The target was the HicB-like antitoxin of toxin-antitoxin system domain-containing protein.

Target sequence: MQFTVRLEESEEGGYTAQCLELPAAISEGDTKEEALENIKEAIQLVLEVTREQSQVLGEVTKVDVPIA

Starting antibody Fv, numbered sequentially along each chain: VH: QVQLVESGGGVVRPGRSLRLSCAASGFTLSGSITNWVRQAPGKGLEWVAYISMSGTRKYYRDSVKGRFTISRDDSKNTLYLQMNSLRTEDTAVYYCARENITPGEDENTLDLGSVWGLGTTVTVSS VL: DIVMTQSPLSLSVTPGEPASISCRSSQSLVDIHGLNYLDWYLQKPGHSPQLLIYLASNRYSGVPDRFSGSGSGTEYTLKISRVEAEDVGVYYCMQRVQVSLTFGQGTKLEIK

This is the structural model for those sequences.
């Protein structure tokens, strides 16, 4: 599956873009074209972070954080 | 015209240094993940080093840690590999490679692209 | 490091016939979103590697539809439905689930 981008026009004008396959990749732009251009960088950053986190040695442990 | 051109390869004796360059055109390196990958004569592909989009995080294969340094000069749009204390096993063609996001075939879709340079040859021999 | 194992290491194929190359990884290449971080490259004689398939099954722009990728987890397959003379070269699978990229040994494809 290629990366699929959801575009939404905001109430104040402009656009928000989100990658459906990588939901953390979100961008904005004044035009559709700008939002689509900016989502490319956002996708690249998400991919980068994912690989760097996967590179970290050591066991990932779940910790309950009580909300007081 | 997206292009990567490596240079700086040559023939050197063990223990010497070389600096490889990779000049990018048609795109900005600071917006891309980039790597050095090498291929010894008649052998497969081997990853060497990685530099993050920001240029601040760098990773190396174990066999080159402490000897090789990846870096980037954004004002020149150029990636570097400083290779110190060269060994015969470092003999290879060195490629720079860039991962990028490109427009997909359908509206509102994107592809993951990959651009490799032509390579520069490093020969380390006594 | 994630070990990538290709099979076979060499193929000799009659033009027009299918070819299949497998790649196995020592650990899963899948993240929590279900993406398979496995790519296929072709290195034609005298050239640098070129991308064929990314994320296990996506053909890169300009790649003929006779190439297809499949698989998940630790086992992946590249198929060529009808081999042509221009398909000669060495095929590599590569994982990029981690920063330290690793490649299969390569599969050399030749025409009979």
């Amino acid at each position: 599956m290629q990366f699929t981008v959801r575009l939404e026009e905001s109430e104040e004008g402009g656009y928000t873009a989100q990658c459906l396959e990588l939901p953390a990749a979100i961008s904005e732009g004044d035009t559709k074209e700008e939002a689509l251009e900016n989502i490319k960088e956002a996708i690249q950053l998400v991919l980068e972070v994912t690989r760097e986190q996967s590179q970290v040695l050591g066991e990932v442990t779940k910790v309950d954080v009580p909300i007081a | 015209q997206v292009q990567l051109v490596e240079s700086g390869g040559g023939v050197v004796r063990p223990g010497r240094s070389l600096r490889l360059s990779c000049a990018a055109s048609g795109f900005t390196l600071s917006g891309s993940i980039t790597n050095w990958v090498r291929q010894a004569p008649g052998k497969g592909l081997e990853w060497v080093a990685y530099i993050s989009m920001s240029g601040t995080r760098k990773y190396y294969r174990d066999s080159v840690k402490g000897r090789f340094t990846i870096s980037r000069d954004d004002s020149k749009n150029t990636l570097y590999l400083q290779m110190n204390s060269l060994r015969t096993e470092d003999t290879a063609v060195y490629y720079c490679a860039r991962e990028n996001i490109t427009p997909g075939e359908d509206e509102n879709t994107l592809d993951l692209g990959s651009v490799w340079g032509l390579g520069t040859t490093v020969t380390v021999s006594s | 490091d994630i070990v990538m194992t290709q099979s076979p290491l060499s193929l000799s194929v009659t033009p027009g016939e299918p070819a299949s190359i497998s790649c196995r990884s020592s650990q899963s290449l899948v993240d929590i979103h279900g993406l398979n971080y496995l790519d296929w490259y072709l290195q034609k004689p005298g050239h640098s590697p070129q991308l064929l398939i990314y994320l296990a099954s996506n053909r890169y722009s300009g790649v003929p539809d006779r190439f297809s990728g499949s698989g998940s987890g630790t086992e992946y397959t590249l198929k060529i439905s009808r081999v042509e003379a221009e398909d000669v070269g060495v095929y590599y699978c590569m994982q990029r689930v981690q920063v330290s990229l690793t490649f299969g040994q390569g599969t050399k494809l030749e025409i009979k």

All structures and effects on binding were computed rather than measured, and may be mistaken.

## Round 1: heavy 108, 110 and 112

Heavy N108→I, L110→I and L112→V, all in CDR-H3, were together predicted to diminish binding. Heavy N108 and L110 had paired backbone to backbone with target V5 and F3, and the leucine side chain had rested against target V5 and K40. The variant could not be placed reliably. Its beta-branched side chains may have disturbed that pairing, and the starting design remained the incumbent.

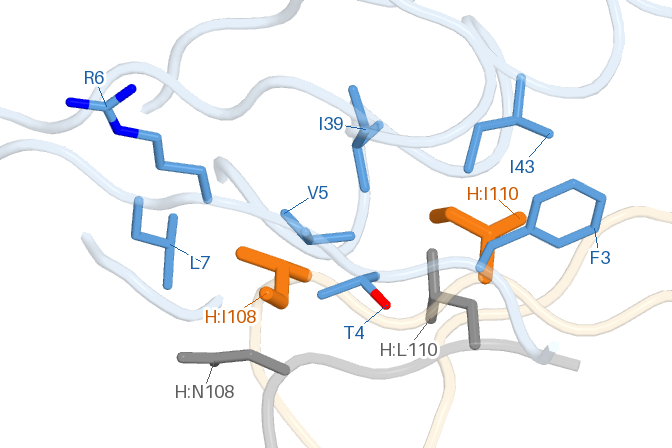
Heavy L110→I and N108→I overlaid on the earlier pose, with old side chains gray, new ones orange, and target residues including F3, V5 and I43 blue. Each close-up shows one of several predicted models, with close polar atoms joined by dashes; a bond that most other predictions lack is treated as absent in the text.

## Round 2: heavy 31, 52 and 53

Heavy G31→S in CDR-H1, with S52→H and M53→K in CDR-H2, diminished predicted binding and was dropped. Heavy M53 had lain against Q44, L45 and E48 on the target helix, which the other two only grazed. No dependable structure emerged, but lysine's charge or histidine's bulk may have fitted poorly there.

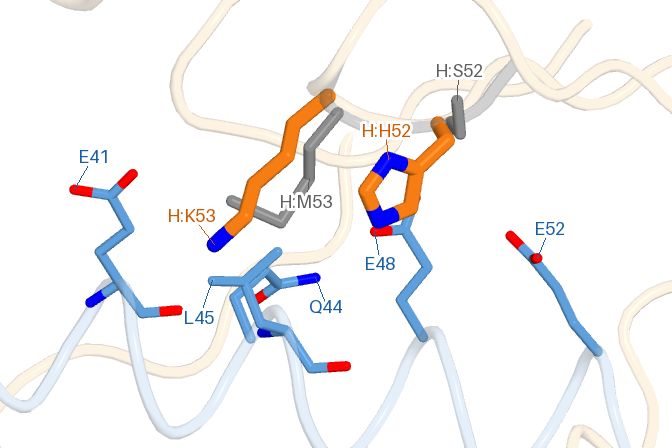
Heavy M53→K and S52→H overlaid on the earlier pose, near target Q44, L45, E48 and E52.

## Round 3: heavy 99

On its own, heavy E99→M in CDR-H3 was predicted to diminish binding. The glutamate had formed a salt bridge with target R51, which neutral methionine cannot do. That loss was the likely cause, although the variant's placement was uncertain. Glutamate stayed.

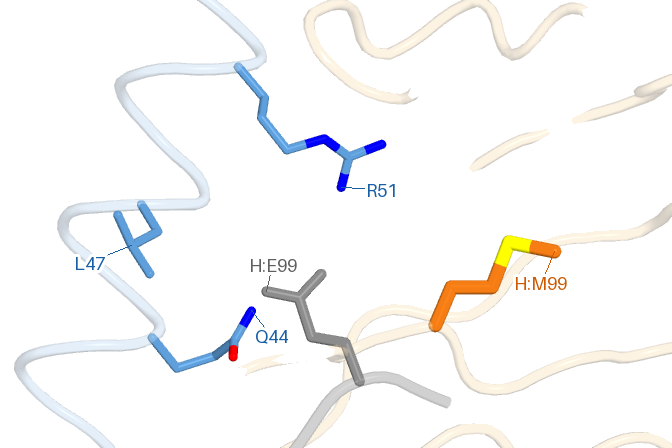
Heavy E99→M beside target Q44, L47 and R51.

## Round 4: heavy 102

The CDR-H3 replacement heavy T102→E was predicted to boost binding and entered the incumbent. Neither residue touched the target consistently, so the contacts did not explain the gain.

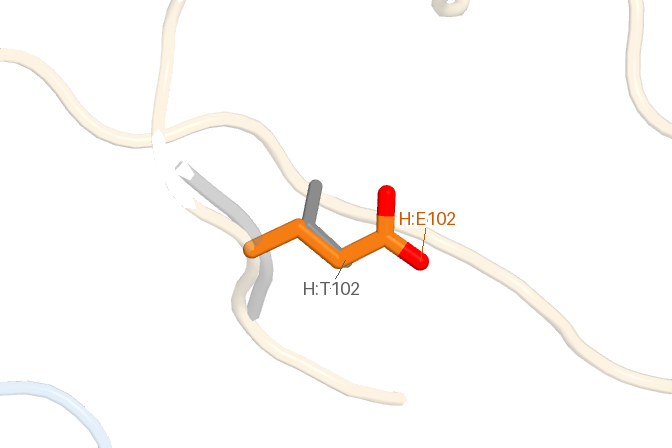
Heavy T102→E, with no target residue near enough to draw.

## Round 5: heavy 52 and 110, light 100

Combining heavy S52→Y, heavy L110→W and light S100→Q sharply diminished predicted binding, and the incumbent stood. Heavy S52 had skirted target E48 and E52, heavy L110 had nestled against target V5 and K40, and light S100 in CDR-L3 had hydrogen-bonded to target Q55. Every replacement added bulk, suggesting crowding, but there was no trustworthy model to confirm it.

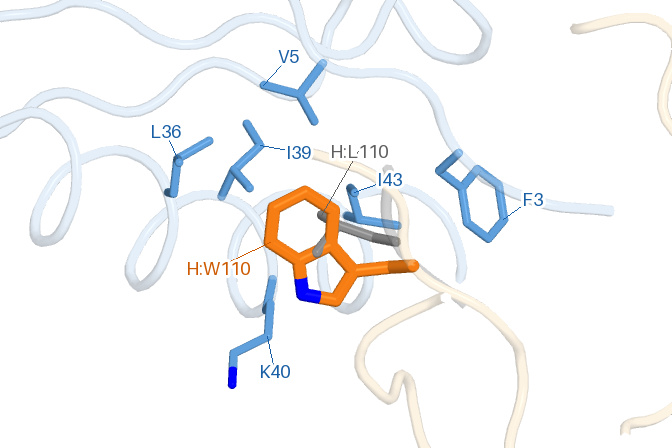
Heavy L110→W among target F3, V5, K40 and I43.

## Round 6: heavy 108, light 58

Heavy N108→Y with light N58→S was predicted to boost binding, and both were carried forward. The tyrosine kept the backbone bond to target V5 and added packing against target L7 and L36. In CDR-L2, serine held target M1 as asparagine had. Covering the leucines with an aromatic ring seemed the likelier benefit, even though heavy P103 lost contact with target K40.

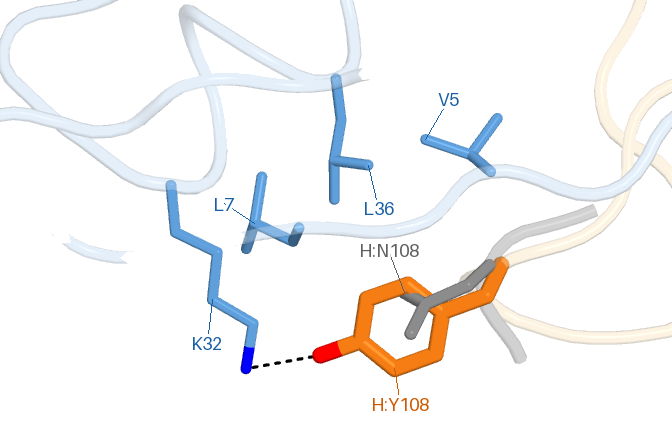
Heavy N108→Y near target V5, L7, K32 and L36.

## Round 7: heavy 59, 99 and 105

Predicted binding diminished with heavy Y59→F, E99→D and E105→L, so none was kept. The phenylalanine in CDR-H2 still met target E52 and Q55, the aspartate still bridged to target R51, and the leucine only brushed target Q2. Elsewhere, light R96 lost a backbone hydrogen bond to target R51. The shorter acid may have shifted that arginine, but no replacement was isolated.

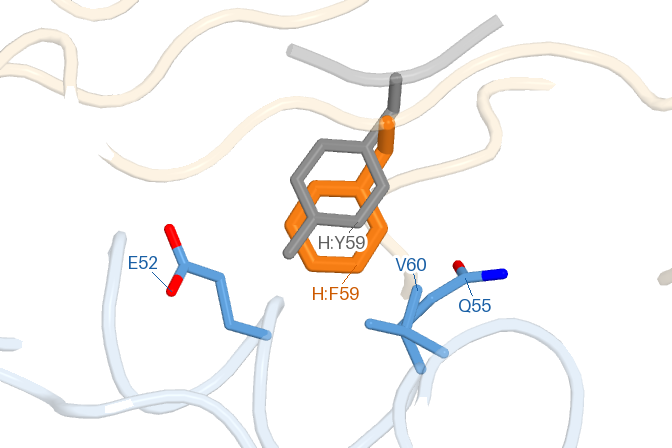
Heavy Y59→F beside target E52, Q55 and V60.

## Round 8: light 58

The reversal light S58→N left predicted binding essentially unchanged, and serine stayed. Asparagine added a hydrogen bond to the backbone of target Q2 without evident benefit. This pointed to the tyrosine as the source of the gain in round 6.

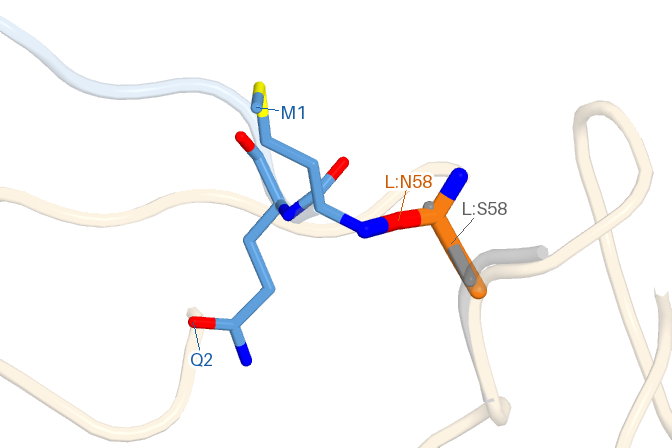
Light S58→N next to target M1 and Q2.

## Round 9: heavy 109, light 31

Heavy T109→Y and light D31→F were predicted to diminish binding greatly and were discarded. The tyrosine lay against target Q2 and T4 but gave up threonine's hydrogen bond to Q2. In CDR-L1, phenylalanine turned a glancing touch on target T50 into packing against T50, S54 and L57. Other contacts formed too, while heavy Y50, heavy M53 and light Y37 lost packing along the target helix. The rings may have pushed the interface out of register.

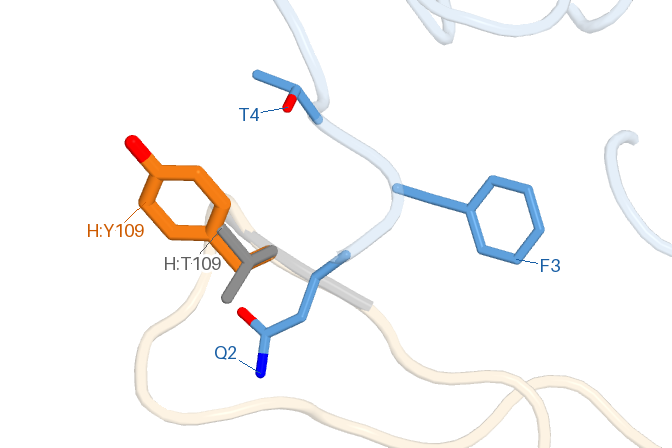
Heavy T109→Y alongside target Q2, F3 and T4.

## Round 10: heavy 99, light 33 and 98

With heavy E99→W, light H33→I and light Q98→S, predicted binding was steeply diminished, leaving the incumbent in place. Light H33 had leaned on target L22, and light Q98 on target S54. The variant had no reliable pose. Losing the salt bridge to target R51 probably contributed, as in round 3, though the light replacements could have added to the cost.

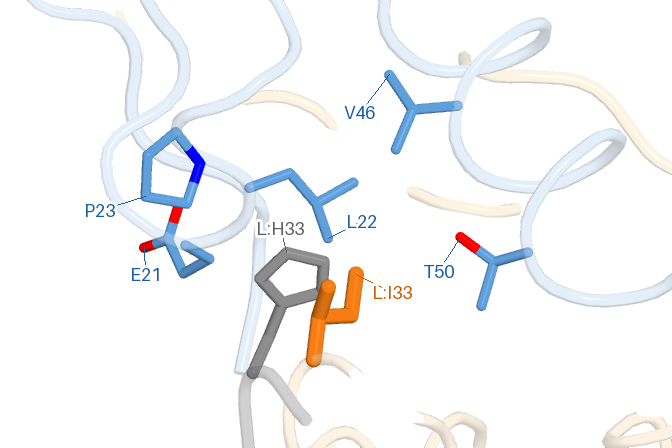
Light H33→I near target E21, L22, V46 and T50.

## Round 11: heavy 108

Tested alone, heavy Y108→N was predicted to diminish binding, so tyrosine remained. The backbone bond to target V5 survived, but packing against target L7 and L36 vanished. A new hydrogen bond from light H33 to target T50 evidently did not compensate, supporting the value of the ring's hydrophobic contact.

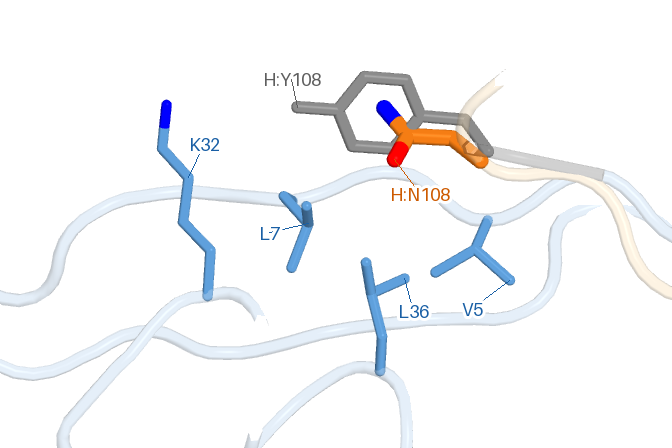
Heavy Y108→N beside target V5, L7, K32 and L36.

## Round 12: heavy 33, 101 and 107

Heavy I33→P, I101→L and E107→D made no appreciable difference to predicted binding and were not adopted. Proline in CDR-H1 still met target E48, and leucine covered target F3, K40, I43 and Q44 as isoleucine had. Aspartate lost only a marginal touch on target L36, while heavy S32 gained a hydrogen bond to target Q44. The preserved packing may explain the tolerance.

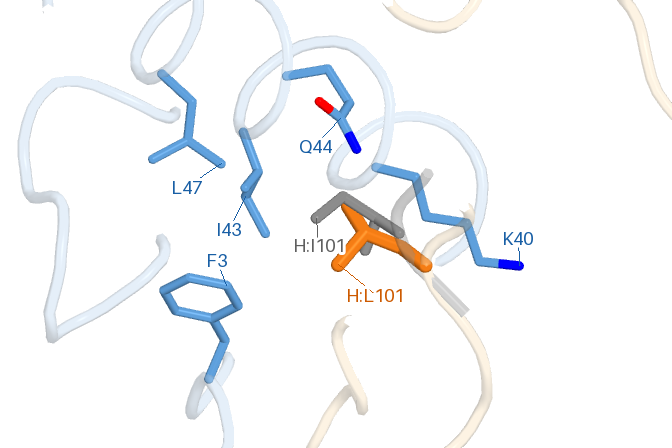
Heavy I101→L among target F3, K40, I43 and Q44.

## Round 13: heavy 52 and 57, light 98

Together, heavy S52→R, heavy R57→H and light Q98→E were predicted to diminish binding, and the incumbent held. Heavy R57 had formed salt bridges with target E48 and E52, whereas histidine scarcely reached E52. The new heavy R52 bridged only to target E52, perhaps an incomplete substitute. Light E98 kept glutamine's contact with target S54, though its charge may also have mattered.

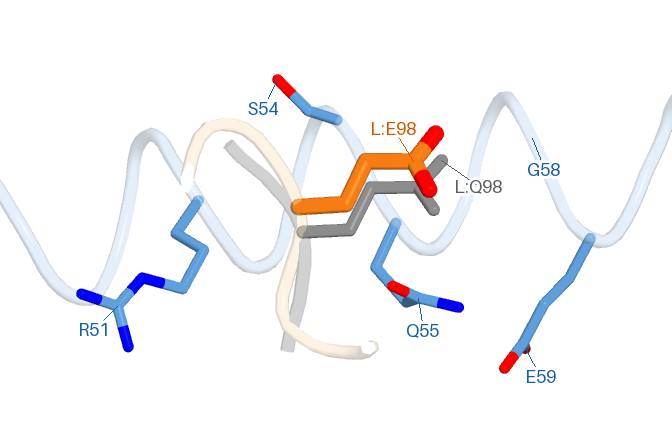
Light Q98→E near target R51, S54, Q55 and E59.

## Round 14: heavy 108, light 37 and 96

Heavy Y108→N, light Y37→M and light R96→S boosted predicted binding, and this variant became the incumbent. Asparagine again surrendered target L7 and L36, and methionine in CDR-L1 only skimmed target L47, where tyrosine had packed. In CDR-L3, serine kept the backbone bond to target R51 while removing a positive charge beside it. Heavy E99 gained a hydrogen bond to target Q44, and heavy P103 regained target K40.

Since the heavy replacement had been unfavorable alone, the light pair presumably outweighed it. Relief of charge repulsion was the most plausible reason, but the two were never separated.

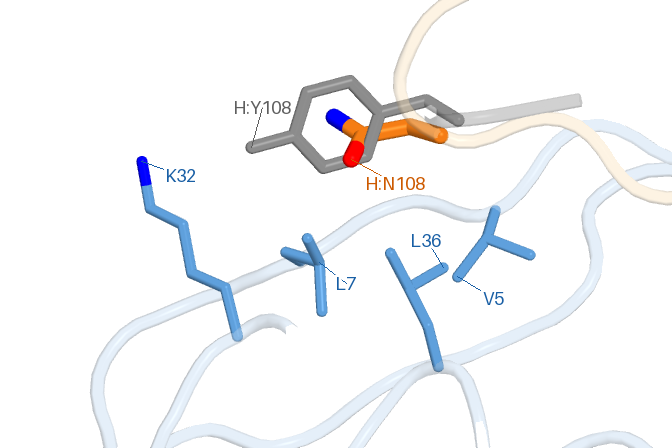
Heavy Y108→N with target V5, L7, K32 and L36.

## Round 15: heavy 111, light 31 and 99

Predicted binding held about level with heavy D111→E, light D31→G and light V99→M, so the incumbent was retained. Glutamate lost the hydrogen bond to target Q2, glycine left target T50, and methionine stopped packing against target Q55 while keeping its backbone bond. New contacts from heavy E105 to target Q2 and light I32 to target Q53 may have offset these losses.

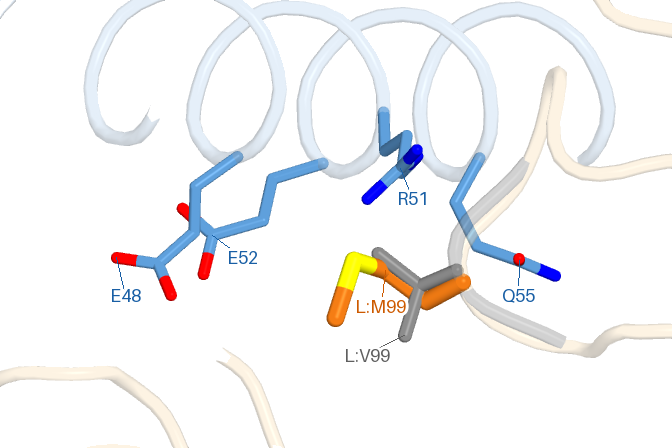
Light V99→M beside target E48, R51, E52 and Q55.

## Round 16: heavy 31, 103 and 112

Heavy G31→S, P103→F and L112→N were predicted to diminish binding severely and were rejected. Serine made only faint contacts, and phenylalanine reached target L36 as well as K40, but asparagine abandoned leucine's packing against target F3. Heavy I33 also slipped off target E48. Losing both a hydrophobic contact and proline's rigidity may have unsettled CDR-H3.

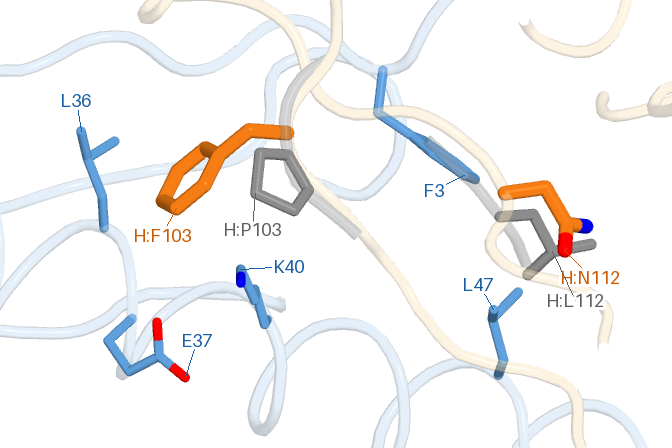
Heavy P103→F and L112→N near target F3, L36, K40 and L47.

## The final design and what the predictions favored

The round 14 variant ranked best overall, with predicted binding far above the start and a moderately confident modelled interface. It carried heavy T102→E and light Y37→M, N58→S and R96→S.

Final sequence: VH: QVQLVESGGGVVRPGRSLRLSCAASGFTLSGSITNWVRQAPGKGLEWVAYISMSGTRKYYRDSVKGRFTISRDDSKNTLYLQMNSLRTEDTAVYYCARENIEPGEDENTLDLGSVWGLGTTVTVSS VL: DIVMTQSPLSLSVTPGEPASISCRSSQSLVDIHGLNMLDWYLQKPGHSPQLLIYLASSRYSGVPDRFSGSGSGTEYTLKISRVEAEDVGVYYCMQSVQVSLTFGQGTKLEIK

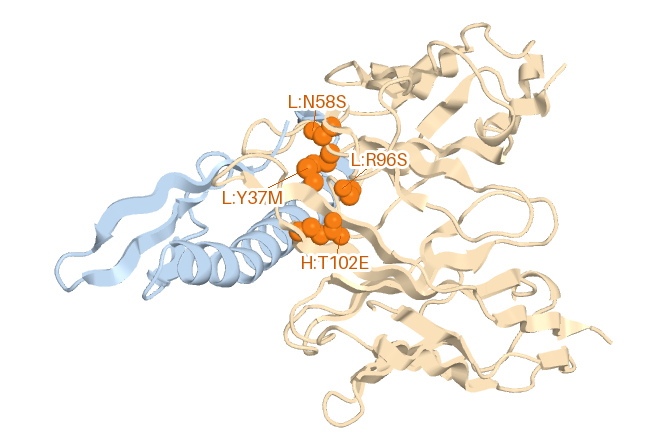
The final complex, with the target pale blue, the binder pale orange and side chains differing from the start as orange spheres.

Along the target strand, the predictions favored backbone pairing from heavy 108 and 110 to target V5 and F3, with aliphatic side chains at heavy 101, 110 and 112 covering the strand and adjoining helix. Tyrosine beat asparagine at heavy 108 when compared alone, although the best design lacked it. Off the interface, glutamate was preferred to threonine at heavy 102.

Along the helix, they favored complementary charge: glutamate at heavy 99 for target R51, arginine at heavy 57 for target E48 and E52, and probably a small neutral residue at light 96. Heavy Y50 and Y59 and light S100 supplied hydrogen bonds, while heavy M53 and light V99 supplied packing.

The predictions argued against removing the acid at heavy 99. More tentatively, because these replacements came in groups, they disfavored large rings at heavy 103, 109 and 110 or light 31, extra bulk at heavy 52, and a polar residue at heavy 112.